Engineer: The target is a DUF4279 domain-containing protein from Streptomyces, and the binder is a nanobody.

Target sequence: MSLVVKGHDLDPDTVTSKLDLQPTGTRSPGHSRWGSPADINGEWRLRCDERSTRRFSEQLETILTAVEPHSKDLIELLANDISVTLTIRGYVDNDSQIILTPEEIRRVARLGIPVVFAPSTSER

Starting nanobody: EVQLVESGGGLVQPGGSLRLSCAASGFSVSSNYMHWVRQAPGKGLEWIGRISPSGSLRYAPSLKSLVTISRDNSKNTLYLQMNSLRAEDTATYYCVRIFVSSDGPLGSHWGQGTTVTVSS

The two are predicted to dock like this:
Amino acid sequence: MSLVVKGHDLDPDTVTSKLDLQPTGTRSPGHSRWGSPADINGEWRLRCDERSTRRFSEQLETILTAVEPHSKDLIELLANDISVTLTIRGYVDNDSQIILTPEEIRRVARLGIPVVFAPSTSER
Amino acid sequence: EVQLVESGGGLVQPGGSLRLSCAASGFSVSSNYMHWVRQAPGKGLEWIGRISPSGSLRYAPSLKSLVTISRDNSKNTLYLQMNSLRAEDTATYYCVRIFVSSDGPLGSHWGQGTTVTVSS
């Protein structure tokens, strides 16, 4: 589970300073004459351990606690055409479930940002 | 071994004040994002506020005028000062460490909580 902030010209150090929150990973924006016809978006990321779905509620609680202080700043970033998402990329078996309580749903909704479910393709 | 031990809870009259403490071991409070979170009986978790490693403070808007977070780095202790307490402030109060590493996932540690009861 990750909070992901990205944008065409986004300097991830600006996000760190604005939030006063260190990321778990970043990517600097890039523009290449030599390679890609598309620019590389800058990215700022907080990542929980996505390898285990047995403790989904703990991962959600951890990231919500870390992110809730910044909800106003995240909404402001969205308003300035910066992509801000809560992304769920964990492995989900065919018989597995992601369960959110009504209280968890309300807490996520108060962040004011989109949630993206992106299941792994390595299920068997 | 990381430990977070909250203390200072108890019974308080409405309008009173209370200071909660969180004694930390196994890590430095000055190097971590330290949060206070509460849970009223039968309700969900409510974030109160946070102090960052740089000392920057953020509070829930509804509580901003009623609470103050501080730390004493020499005692490795986090504090929550609460003023003008009301019955709705009755809850279990948790000290929470959020830690970030460059090659690891976001992590948290929680204390067991201390209970505050506001009643006449």
């Amino acid at each position: 589970m990750s909070l992901v902030v990205k944008g065409h010209d986004l300097d991830p150090d600006t996000v760190t300073s604005k939030l006063d929150l260190q990321p778990t990973g970043t990517r600097s924006p890039g523009h290449s004459r030599w390679g890609s016809p598309a620019d590389i978006n800058g990215e700022w990321r907080l990542r929980c351990d996505e390898r285990s779905t047995r403790r989904f509620s703990e991962q959600l609680e951890t990231i919500l606690t870390a992110v809730e202080p910044h909800s106003k700043d995240l909404i402001e970033l969205l308003a300035n055409d910066i992509s801000v998402t809560l992304t769920i990329r964990g492995y989900v078996d065919n018989d597995s479930q992601i369960i959110l309580t009504p209280e968890e749903i309300r807490r996520v909704a108060r962040l004011g940002i989109p949630v993206v479910f992106a299941p792994s393709t390595s299920e068997r | 071994e990381v430990q977070l031990v909250e203390s200072g809870g108890g019974l308080v009259q409405p309008g009173g004040s209370l200071r909660l403490s969180c004694a930390a071991s196994g890590f430095s409070v000055s190097s971590n994002y330290m949060h206070w979170v509460r849970q009223a009986p039968g309700k969900g978790l409510e974030w109160i506020g946070r102090i960052s490693p740089s000392g920057s403070l953020r509070y829930a808007p509804s509580l901003k005028s009623l609470v103050t977070i501080s730390r004493d780095n020499s005692k490795n202790t986090l504090y929550l000062q609460m003023n003008s307490l009301r019955a709705e402030d009755t809850a279990t109060y948790y000290c929470v460490r959020i830690f970030v590493s460059s090659d690891g996932p976001l992590g948290s540690h929680w204390g067991q909580g201390t209970t505050v009861t506001v009643s006449s």

Where is the site?

Analyst: It spans the target's Lys18 to Thr24, a strand and loop around Arg47, and a largely helical stretch from Glu61 to Asp73, numbering each chain sequentially. All structures and binding outcomes here are predicted rather than measured.

Engineer: The first candidate changes His35 to Ser in CDR1. The histidine rests against the target's Thr65 and Pro69. What happens?

Analyst: Computed binding goes down sharply, and no reliable complex emerges. Serine is probably too short to fill the space the ring occupies.

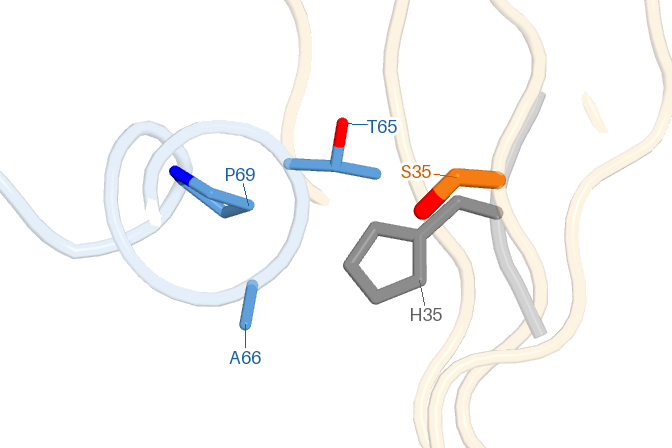
His35 to Ser beside target Thr65, Ala66 and Pro69, with the old side chain gray, the new one orange and target residues blue. These views use one predicted model apiece and draw its polar contacts as dashes; a bond that most other predictions lack is treated as absent in the text.

Engineer: What about Ser56 to Asn in CDR2, where serine hydrogen-bonds to the target's Asp20?

Analyst: Computed binding goes up, so this becomes the template, the best design so far and the base for further substitutions. Asparagine keeps the hydrogen bond and also presses against Asp20, perhaps giving a closer polar fit.

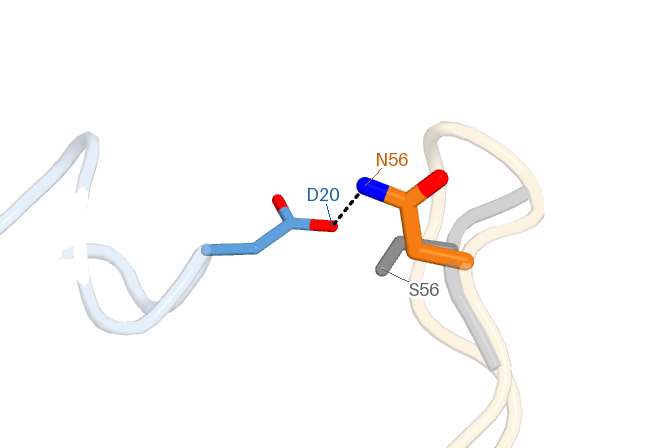
Ser56 to Asn beside target Asp20.

Engineer: Ile98 in CDR3 lies against the target's Thr65 and Ala66. How does Ile98 to Gln fare?

Analyst: It sends computed binding far down, leaving the nanobody's placement uncertain. This helical patch likely prefers a hydrocarbon to an amide that needs hydrogen-bond partners.

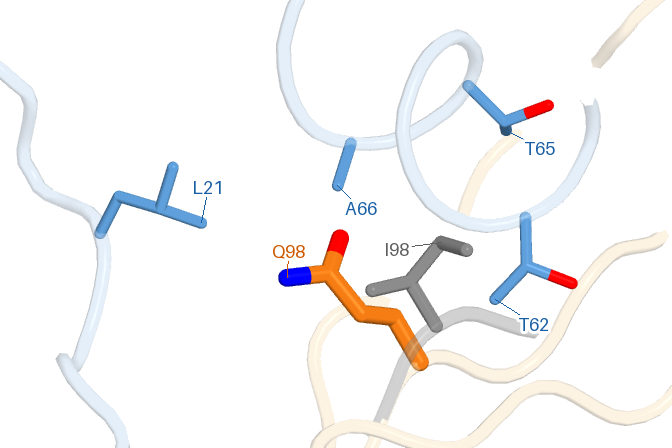
Ile98 to Gln with target Leu21, Thr62, Thr65 and Ala66.

Engineer: And Asp103 to Ser? That CDR3 aspartate has no consistent contact with the target.

Analyst: Computed binding drops steeply, with no dependable pose. The template's contacts don't explain it, though aspartate may contribute through loop shape or charge.

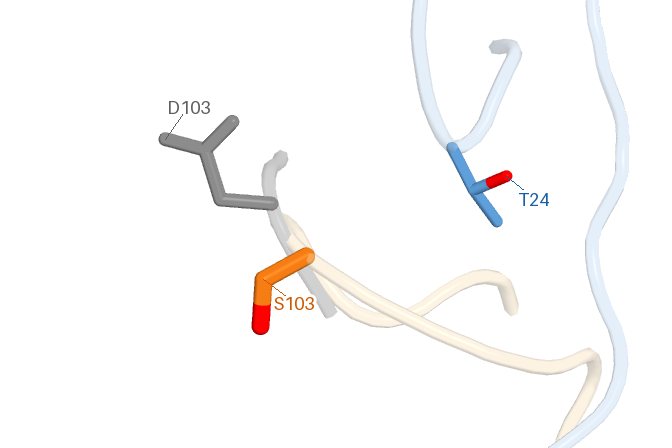
Asp103 to Ser, overlaid on the template's pose, near target Thr24.

Engineer: Next is Val100 to Phe in CDR3. Valine touches the target's Gln22 and Thr24.

Analyst: Computed binding goes a long way down, and the model finds no convincing arrangement. A rigid aromatic ring may be too bulky here.

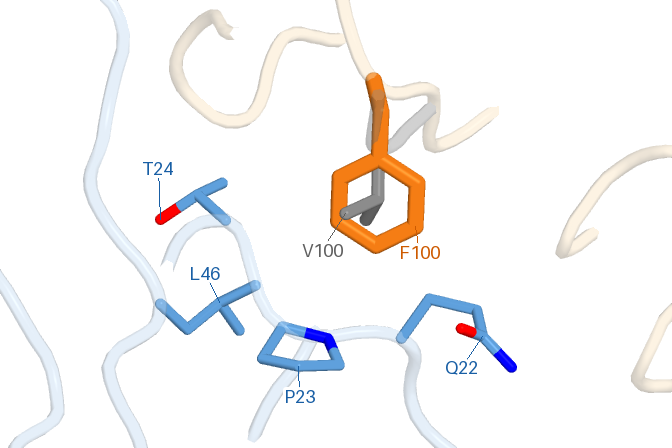
Val100 to Phe with target Gln22, Pro23, Thr24 and Leu46.

Engineer: Its neighbor Ser101 only grazes the target's Thr24. What does Ser101 to Asp do?

Analyst: There is a large fall in computed binding, without a trustworthy complex. So faint a contact can't account for that; the added charge might disturb CDR3.

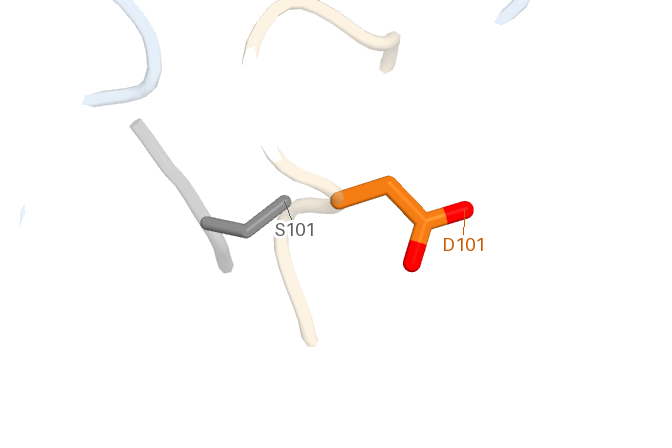
Ser101 to Asp, overlaid on the template's pose, with no target residue near enough to draw.

Engineer: In CDR1, Tyr33 leans on the target's Leu21 and hydrogen-bonds to its Gln22 backbone. What about Tyr33 to Thr?

Analyst: Down goes computed binding, by a wide margin, and the pose is unresolved. Threonine presumably lacks the reach for either contact.

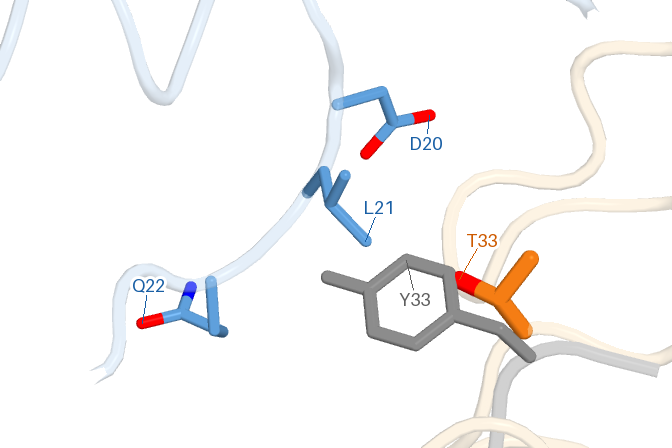
Tyr33 to Thr with target Asp20, Leu21 and Gln22.

Engineer: Pro105 in CDR3 sits against the target's Cys48 and Asp49. Suppose we change Pro105 to Thr.

Analyst: Computed binding goes up, and Thr105 joins Asn56 in the template. Threonine keeps both contacts and adds the target's Arg47, possibly because the backbone is freer without proline's ring. The gain comes although binder Leu106 leaves target Ala66 and binder Asp103 nears the like-charged target Asp49.

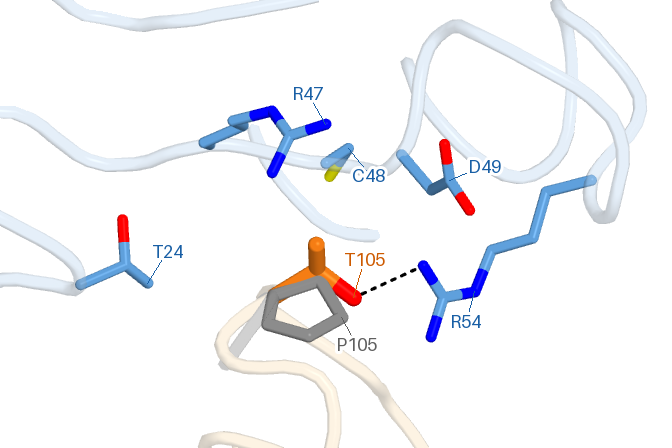
Pro105 to Thr with target Thr24, Arg47, Cys48, Asp49 and Arg54.

Engineer: Gly107 in CDR3 just brushes the target's Thr62. How about Gly107 to Glu?

Analyst: Computed binding holds about level, so the template keeps glycine. Glutamate forms a salt bridge with target Arg54, while binder Thr105 loses target Arg47. The cost of stripping water from the charges may offset the bridge.

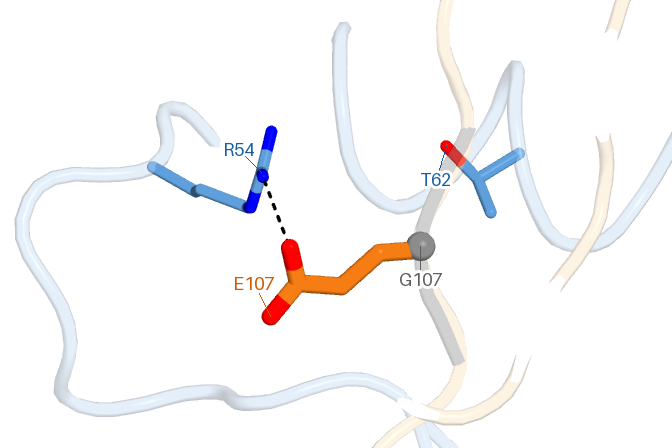
Gly107 to Glu with target Arg54 and Thr62.

Engineer: This candidate pairs Asn56 to Ser with Gly107 to His. Asparagine contacts the target's Asp20, and glycine skims its Thr62.

Analyst: Computed binding is essentially unchanged, and neither substitution is kept. Serine both hydrogen-bonds to and touches Asp20 this time, and histidine does the same with target Arg54. A gain at 107 could mask a loss at 56, but the pair doesn't separate them.

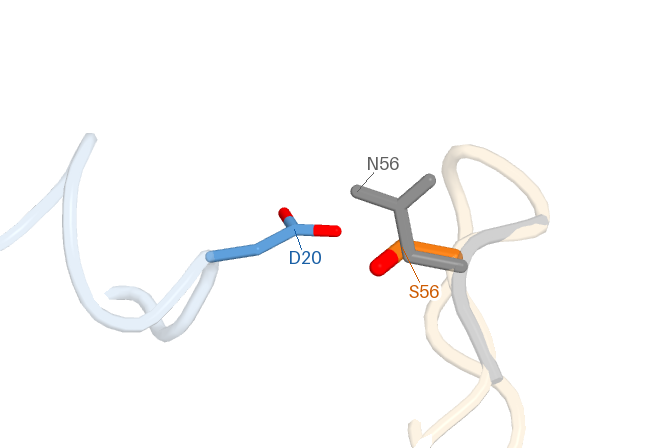
Asn56 to Ser beside target Asp20.

Engineer: Arg50 in CDR2 hydrogen-bonds to the backbone of the target's Asp20. What follows from Arg50 to Lys?

Analyst: Computed binding goes down, so arginine stays. Lysine bonds to the target's His70 and its Leu19 and Asp20 backbones, but binder Ser54 loses its bond to Asp20 and binder Thr105 leaves target Cys48. The same charge in a different shape seems to unsettle other contacts.

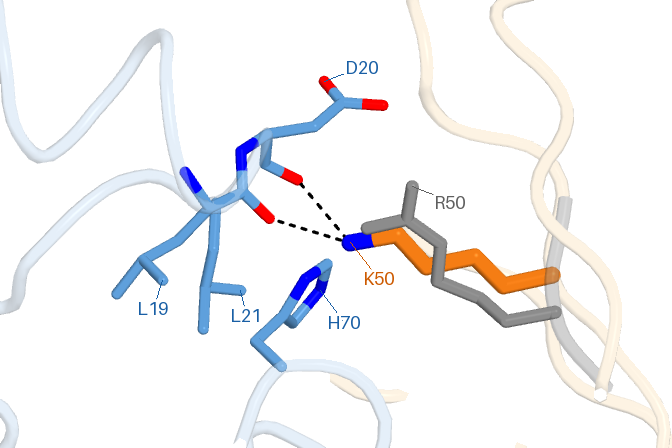
Arg50 to Lys with target Leu19, Asp20, Leu21 and His70.

Engineer: Now Val100 to Ile together with Thr105 to Tyr. In the template, valine touches the target's Thr24, and threonine its Arg47, Cys48 and Asp49.

Analyst: The pair takes computed binding up, and both enter the template. Those contacts persist, while isoleucine adds target Gln22 and tyrosine adds target Arg51. Binder Leu106 also reaches target Leu46. Broader packing is the likely reason, though neither substitution can take the credit alone.

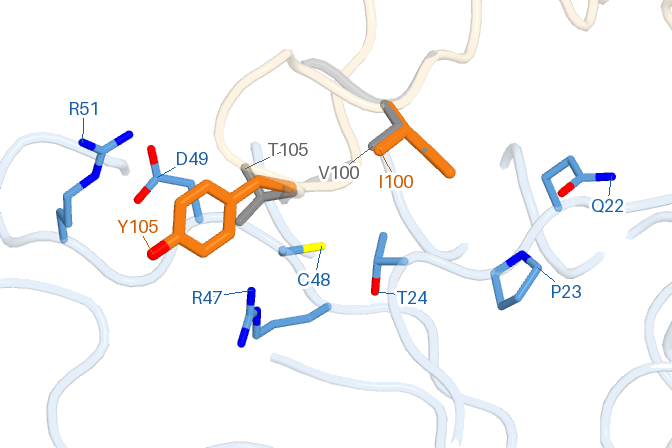
Val100 to Ile and Thr105 to Tyr with target Gln22, Thr24, Arg47, Cys48, Asp49 and Arg51.

Engineer: With that tyrosine covering the target's Arg47 to Asp49 and Arg51, what does Tyr105 to Pro do?

Analyst: Computed binding goes down heavily. Proline touches only Asp49, binder Asp103 loses a salt bridge that the template makes with Arg51, and binder Leu106 leaves target Leu46. Tyrosine stays, and its broad ring probably helps seat the surrounding loop.

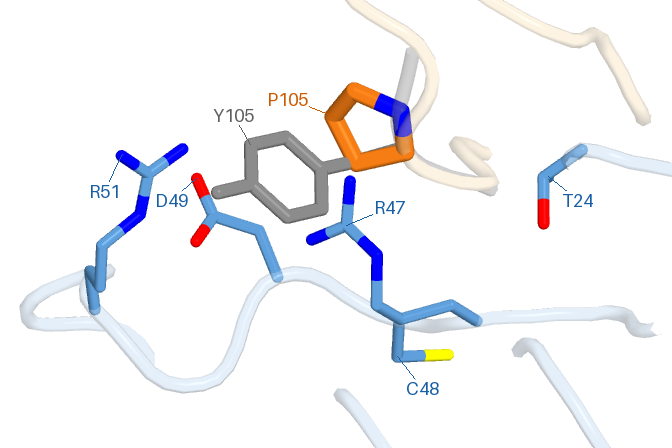
Tyr105 to Pro with target Thr24, Arg47, Cys48, Asp49 and Arg51.

Engineer: What about Tyr33 to Trp? The tyrosine now lies on the target's Asp20 and Leu21, still bonding to its Gln22 backbone.

Analyst: Computed binding barely moves, and the template retains tyrosine. Tryptophan bonds to the Asp20 backbone instead and rests on Leu21 and Gln22. Given threonine's result, a large aromatic with a hydrogen-bond donor appears to be what matters.

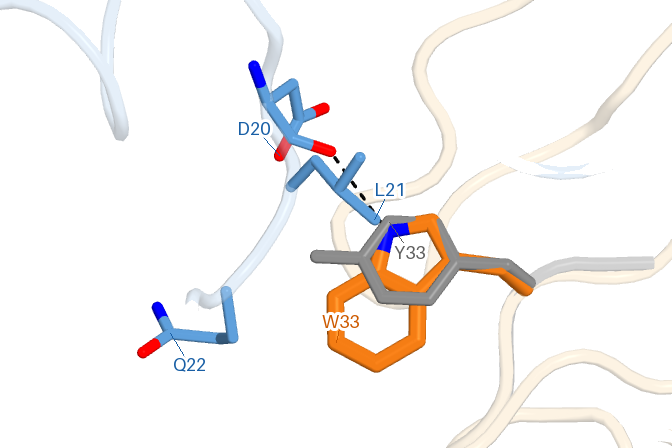
Tyr33 to Trp with target Asp20, Leu21 and Gln22.

Engineer: Consider Tyr105 to Arg with Gly107 to Tyr. Tyr105 covers the target's Arg47 to Asp49 and Arg51, while Gly107 hardly meets its Thr62.

Analyst: Computed binding falls far below the template's. Arginine still touches Arg47 to Asp49 but brings positive charge near Arg47 and Arg51. The new tyrosine makes only glancing contacts, and binder Ile98 and Leu106 lose target Ala66 and Ile63, respectively. Repulsion is plausible, but either substitution could be responsible.

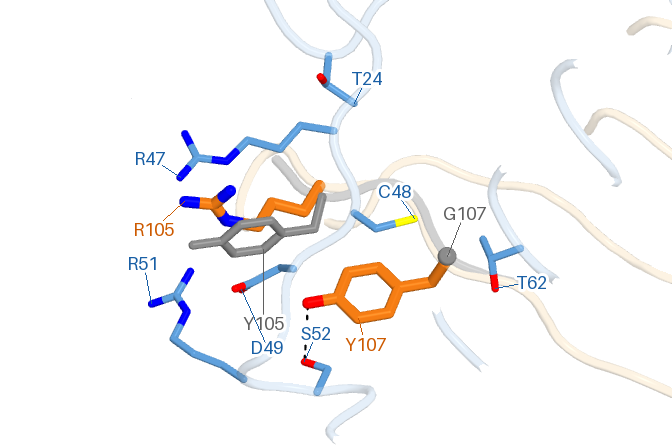
Tyr105 to Arg and Gly107 to Tyr with target Arg47, Cys48, Asp49, Arg51, Ser52 and Thr62.

Engineer: Which candidate ranks highest overall?

Analyst: The one that differs from the start by Ser56 to Asn, Val100 to Ile and Pro105 to Tyr. Its computed binding is far above the start's, and its interface is confidently predicted.

Its sequence: EVQLVESGGGLVQPGGSLRLSCAASGFSVSSNYMHWVRQAPGKGLEWIGRISPSGNLRYAPSLKSLVTISRDNSKNTLYLQMNSLRAEDTATYYCVRIFISSDGYLGSHWGQGTTVTVSS

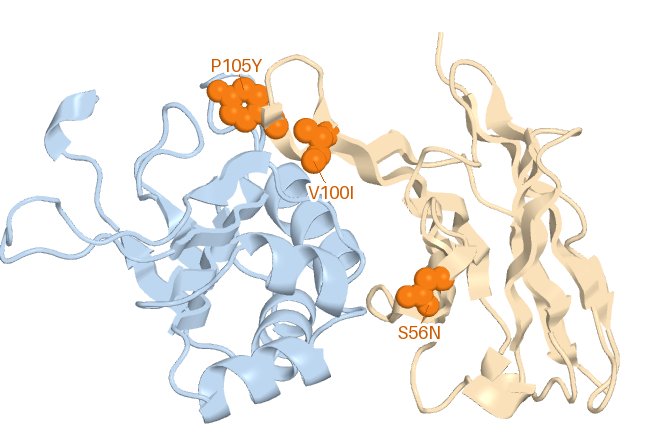
The final complex, with the target pale blue, the binder pale orange and side chains that differ from the start as orange spheres.

Engineer: So what does this target want from a binder?

Analyst: The predictions favor polar partners around the target's Asp20, supplied by binder Arg50, Ser52, Ser54 and Asn56, with a large hydrogen-bonding aromatic at 33. Against the target's Thr65 and Ala66, they favor the binder's His35 ring and nonpolar Ile98. In CDR3 they also favor a branched aliphatic side chain at 100, serine at 101, aspartate at 103 near target Arg51, and tyrosine at 105.

Other modelled contacts go untested by substitution: binder Arg58 pairs with target Asp73, binder Leu106 lies between strand and helix, and framework Leu45, Trp47 and Trp110 meet the helical stretch.

The predictions argue against small side chains at binder positions 33 and 35, lysine at 50, glutamine at 98, phenylalanine at 100, aspartate at 101, serine at 103, and proline or possibly arginine at 105. Reaching the target's Arg54 from position 107 brings no clear computed gain.